User: The target is a PAZ domain-containing protein from Caenorhabditis.

Target sequence: MSLRDHLRLYHGNWMRKTDELNNLFYSRPPVTFTVYPEEEEVTGRPGILEEYIWNVRTKDPETGEMIRLTEYFRVKYGYKIKHNDEFPIFLDDNTSVLYPPEVLYVHDLGPHDHEFPNPFTIVV

Starting minibinder: RSPRPSEAARRRAAILVIWLLRKARRQGNEEAARELIEFLAQNAGASPSQIFRLVYRFRLELESQ

All structures and binding outcomes here are computed predictions, not measured results. What does the first step, A8I+Y56R+E63D, do to the binder?

Advisor: It ranks worse, so the starting design remains the parent, the best design so far, on which each step builds. Binder Ala8 lies in helix 1, Tyr56 and Glu63 in helix 3. Neither design is placed reliably on the target, so contacts cannot explain the result.

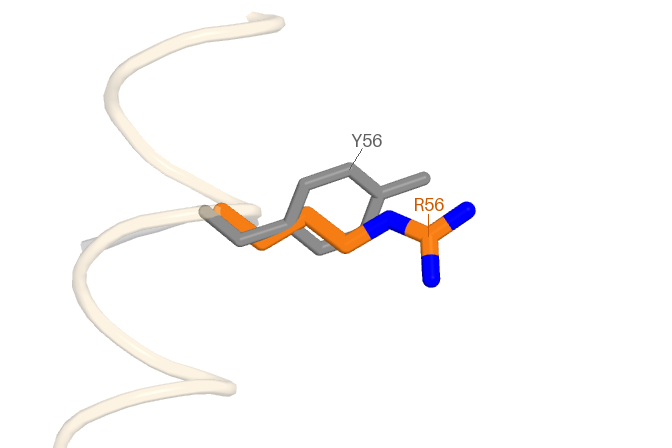
Y56R with the old binder laid onto the new pose, old side chain gray and new orange; target residues, blue in close-ups, are too distant to appear. These views use one predicted model apiece and draw its polar contacts as dashes; the discussion ignores those that don't recur across predictions.

User: What about P48Y+R53Y?

Advisor: The calculation disfavors it. Both changes put an aromatic ring on helix 3, replacing a rigid proline and a positive charge, but the binding mode stays uncertain.

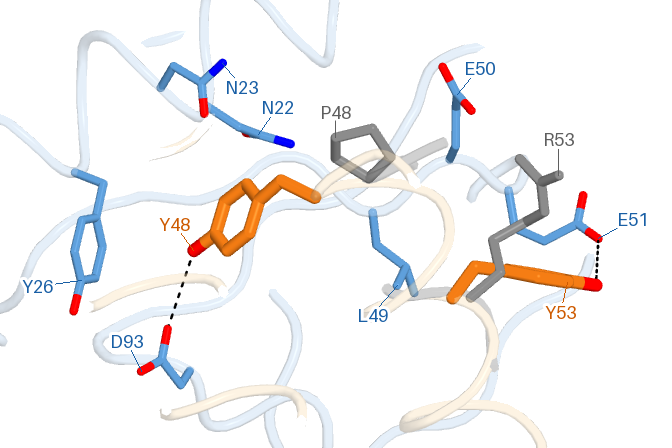
P48Y+R53Y, with target residues including Asn22, Asn23, Tyr26 and Glu50.

User: And F52Y+R53P+E63Q?

Advisor: This is predicted to be deleterious. Proline inside helix 3 could disrupt its backbone hydrogen bonding, though there is no dependable complex to check that against.

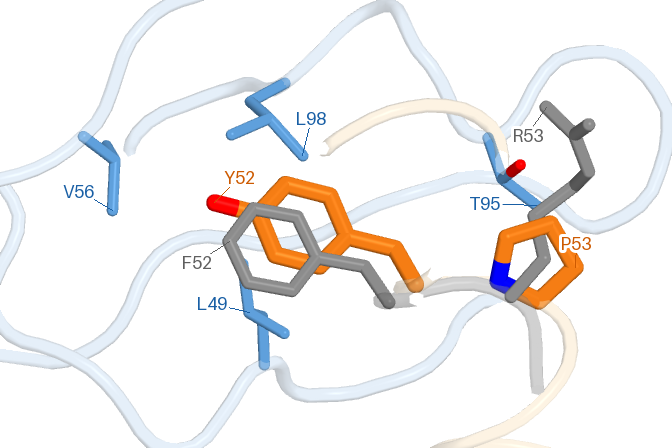
F52Y+R53P, the old binder laid onto the new pose, with target Leu49, Val56, Thr95 and Leu98.

User: How does W19Y+R59W fare?

Advisor: It ranks worse. Helix 1 gets a smaller aromatic residue and helix 3 trades a charge for a bulky ring. With the docking unresolved, the cause is unclear.

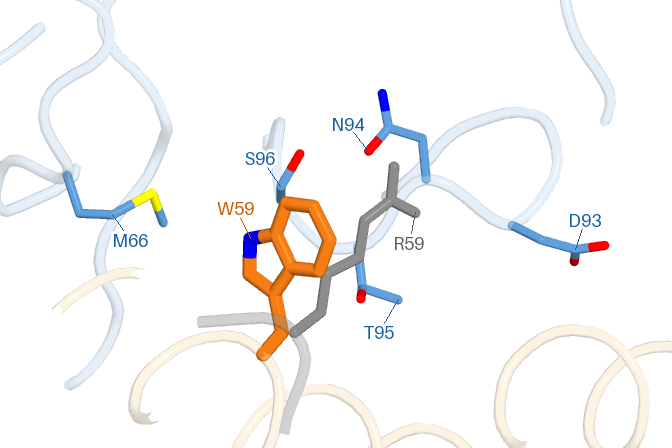
R59W near target Met66, Asp93, Asn94, Thr95 and Ser96.

User: What happens with R53L+Y56M+L60Q?

Advisor: It is disfavored, and the starting design stays the parent. These changes rearrange the polar and hydrophobic surface of helix 3 without yielding a credible placement to interpret.

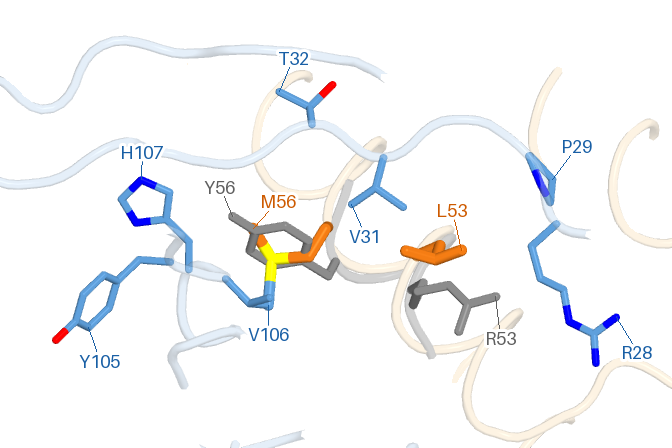
R53L+Y56M, the old binder laid onto the new pose, with target residues including Arg28, Pro29 and Tyr105.

User: And P5E+R12K+R59Q?

Advisor: This is predicted to be beneficial and becomes the parent. The binder now has a well-defined position. On helix 1, Glu5 rests against target Asn23, while Lys12 lies against target Tyr26, Phe90 and Asp92 and hydrogen-bonds to the Asp92 backbone. On helix 3, Gln59 hydrogen-bonds to target Thr95 and contacts Ser96.

Lysine's hydrocarbon stem plausibly suits the aromatic rings, and glutamine's amide the hydroxyl-bearing loop, but no single change can take the credit.

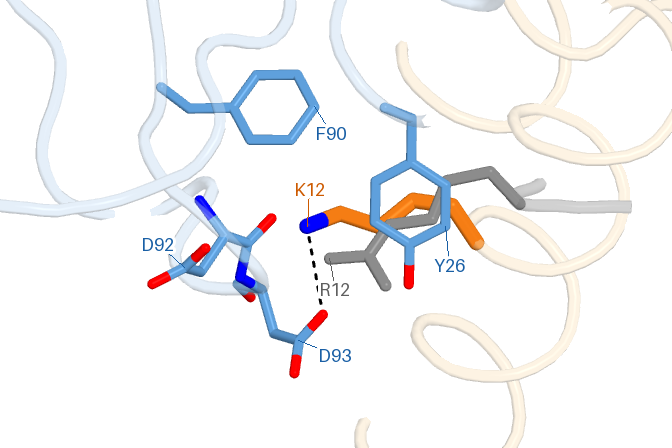
R12K with target Tyr26, Phe90, Asp92 and Asp93.

User: What does K12V+L16V do to that parent?

Advisor: It is predicted to weaken binding, and the placement becomes uncertain again. In the parent, Leu16 meets target Phe90 and Asp93, beside the patch covered by binder Lys12. Valine may be too short to reach this surface, and it is also a poorer helix former.

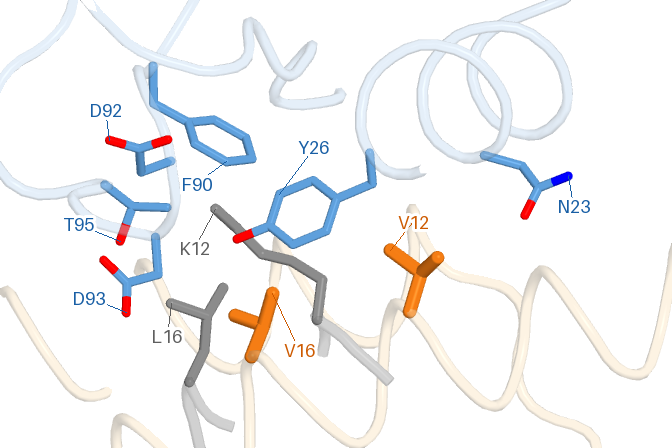
K12V+L16V, with target residues including Tyr26, Phe90, Asp92 and Asp93.

User: How about K12H+S49H?

Advisor: It ranks far worse, with no trustworthy complex. The parent's Ser49, near the start of helix 3, hydrogen-bonds to target Asp19 through both backbone and side chain. A bulky histidine may spoil that close fit, although losing the contacts of binder Lys12 could matter too.

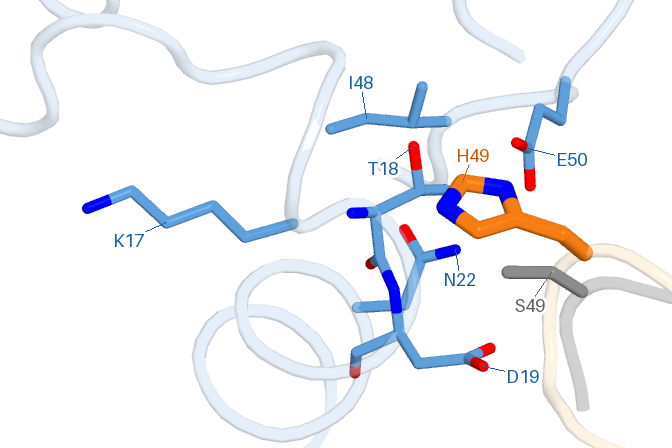
S49H, laid onto the earlier design's pose, with target residues including Thr18, Asp19 and Asn22.

User: And L16V+P48A?

Advisor: The calculation disfavors it and no longer settles on a binding mode. Binder Pro48 only grazes target Asp19 in the parent, whereas Leu16 sits against target Phe90 and Asp93. Both steps containing L16V rank worse, which suggests leucine's reach is useful, though neither isolates it.

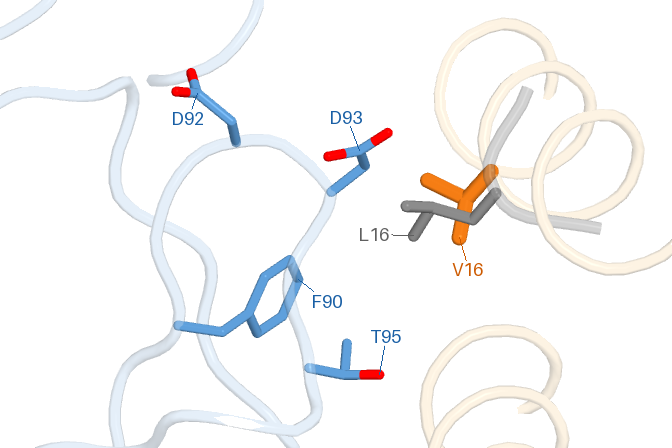
L16V with target Phe90, Asp92, Asp93 and Thr95.

User: What comes of W19R+L60V?

Advisor: It ranks better, and both changes carry forward. Binder Trp19 hardly reaches target Asp93, while Arg19 lies against it and hydrogen-bonds to its backbone. A long, positive hydrogen-bond donor seems suited to this acidic loop. Meanwhile, Val60 only brushes target Arg57 and Met66, which Leu60 contacts more fully. The contacts point toward the arginine, but the two effects are not separated.

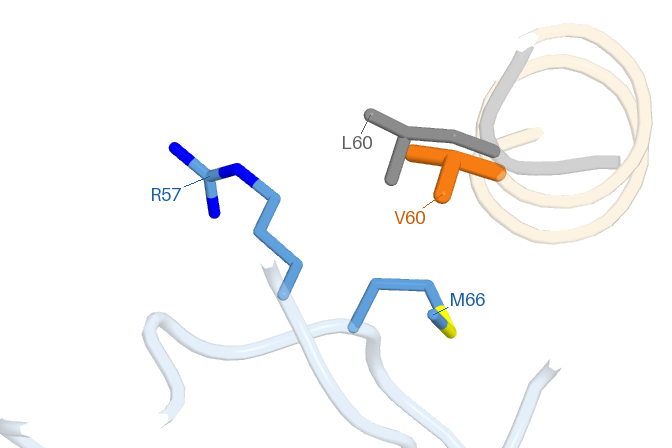
L60V with target Arg57 and Met66.

User: What about I37T+P48T?

Advisor: This is predicted to strengthen binding greatly and becomes the parent. In place of proline's faint contact with target Asp19, Thr48 hydrogen-bonds to target Asn23. Threonine supplies a hydroxyl and a backbone NH that proline lacks, which may suit this polar target helix. Binder position 37, in helix 2, has no persistent target contact before or after, though an indirect effect is possible.

Helix 1 contacts shift too. Binder Lys12 gains a hydrogen bond to the backbone of target Tyr26 while nearing the like-charged target Arg45, and binder Leu16 now meets Tyr26. Binder Ser6 and Ala8 lose their backbone hydrogen bonds to target Asn23, and Ala8 leaves target Tyr26.

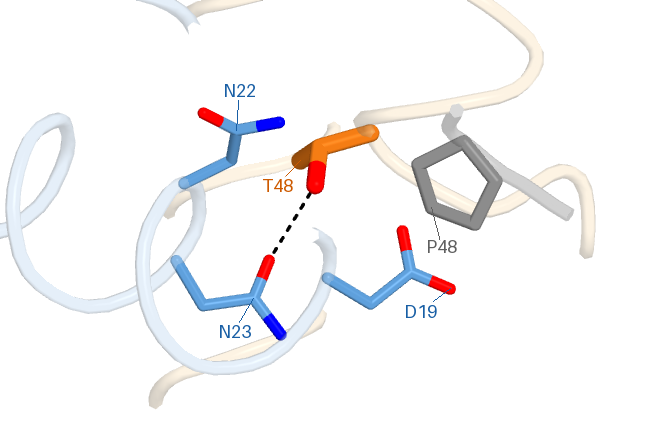
P48T with target Asp19, Asn22 and Asn23.

User: And S6I+E63D?

Advisor: It is favored by the calculation, so both changes are kept. Ile6 nestles against target Asn23, which serine only skims. Asp63 preserves glutamate's salt bridge to target Lys59 and its contacts with Lys59 and Met66. Elsewhere, binder Leu16 regains target Phe90, and binder Arg1 meets target Leu24, albeit near the positive Arg28. Fuller packing along the binder's N-terminal region is a plausible explanation, but is not isolated.

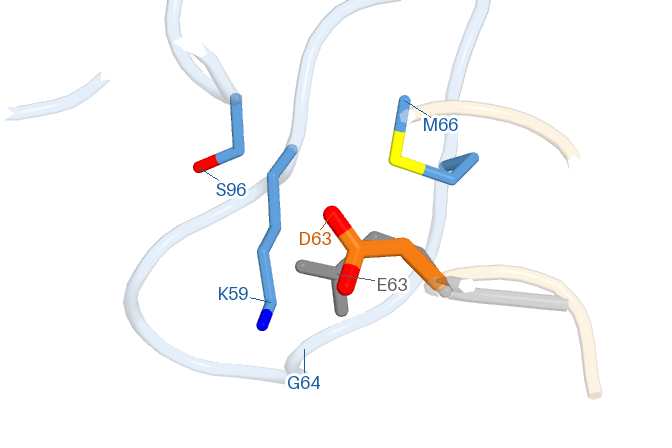
E63D with target Lys59, Gly64, Met66 and Ser96.

User: How does K12R+Q50R compare?

Advisor: It is predicted to be neutral, so the parent stays. Like lysine, Arg12 hydrogen-bonds to the backbone of target Tyr26 and lies against Tyr26 and Arg45, still pairing like charges. Binder position 50 makes no lasting target contact either way. The hydrogen bond from binder Ser47 to target Asp19 disappears without evident net cost.

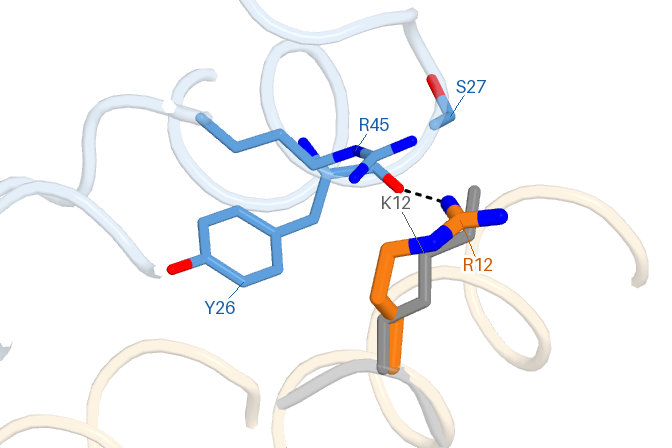
K12R with target Tyr26, Ser27 and Arg45.

User: What does Y56M+S64E do?

Advisor: It is predicted to be strongly deleterious, and the placement becomes unreliable. The parent's Tyr56 sits against target Leu49, Val56 and Leu98 and hydrogen-bonds to the backbone of target Arg57. Methionine is hydrophobic but has neither ring nor hydroxyl. Binder Ser64 only grazes target Met66, so losing tyrosine is the likelier cause, though the added charge may contribute.

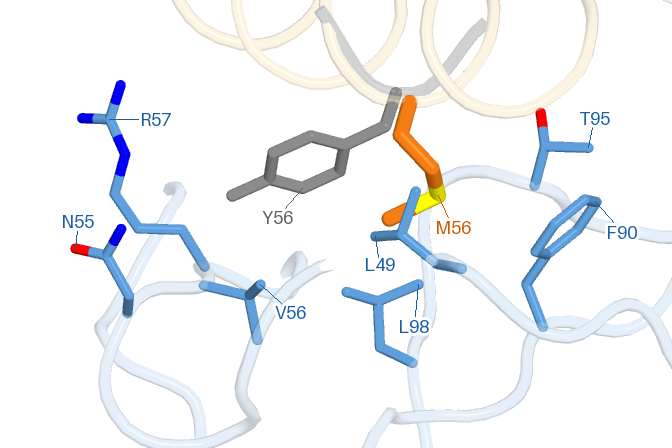
Y56M, laid onto the earlier design's pose, with target residues including Leu49, Val56, Arg57 and Leu98.

User: And K12R+L36M+S47T?

Advisor: It ranks about level with the parent and is not kept. Arg12 again reproduces lysine's contacts, and position 36 in helix 2 has no steady partner on the target. Thr47, in a binder loop, touches target Asp19 without serine's hydrogen bond, another hint that this bond is dispensable.

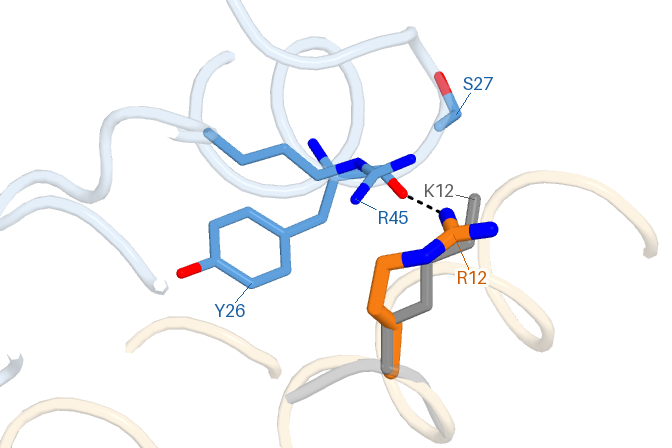
K12R beside target Tyr26, Ser27 and Arg45.

User: What about K12R+E38D?

Advisor: The predicted effect is neutral, leaving the parent in place. Arg12 retains the contacts with target Tyr26 and Arg45, and neither acid at binder position 38 engages the target consistently. Binder Arg1 is no longer close to target Arg28, with no apparent net benefit.

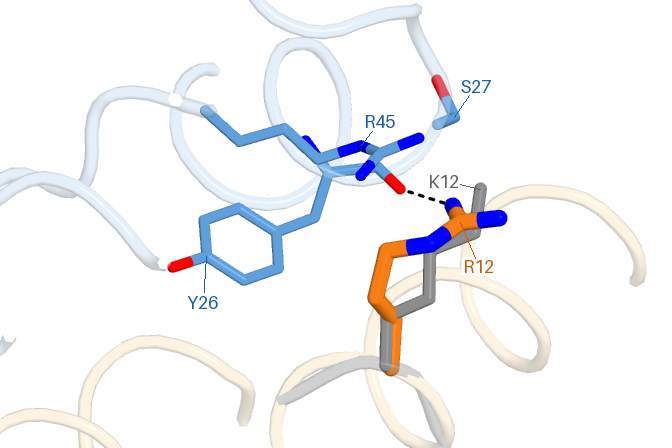
K12R and nearby target Tyr26, Ser27 and Arg45.

User: Which design ranks best overall, and what does this target want from a binder?

Advisor: The best carries P5E+S6I+R12K+W19R+I37T+P48T+R59Q+L60V+E63D. It ranks far better than the start and has a confidently predicted interface.

Final sequence: RSPREIEAARRKAAILVIRLLRKARRQGNEEAARELTEFLAQNAGASTSQIFRLVYRFQVELDSQ

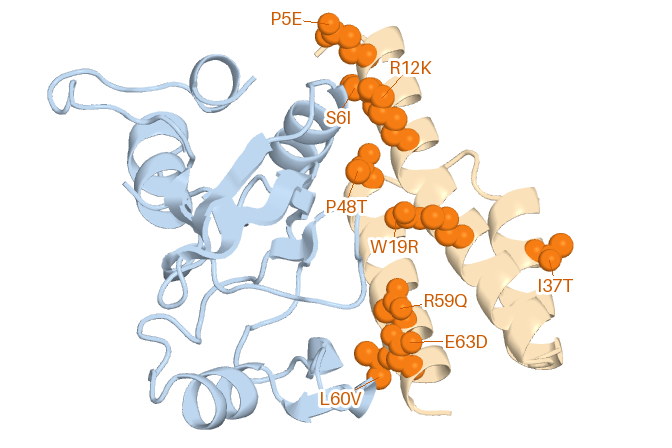
The final complex, target pale blue and binder pale orange, with side chains that differ from the start as orange spheres.

On helix 3, the predictions favor small hydroxyl-bearing residues at the start, Thr48 and Ser49, which between them hydrogen-bond to target Asp19, Asn22 and Asn23. Aromatic residues follow: Phe52 against target Tyr26 and Phe90, and Tyr56 on the hydrophobic patch of target Leu49, Val56 and Leu98. Farther along, polar Gln59 pairs with target Thr95, and an acid at 63 with target Lys59.

On helix 1, they favor hydrophobic Ile6 against target Asn23, a long lysine or arginine at 12 beside target Tyr26, Leu16 against target Tyr26 and Phe90, and Arg19 reaching the acidic loop, where it bonds to the backbone of target Asp92 in the final model.

They disfavor designs with valine or histidine at binder position 12, valine at 16, histidine at 49 or methionine at 56, while the changes tried at 36, 38, 47 and 50 appear tolerated. Because every step combines changes, these preferences remain inferences.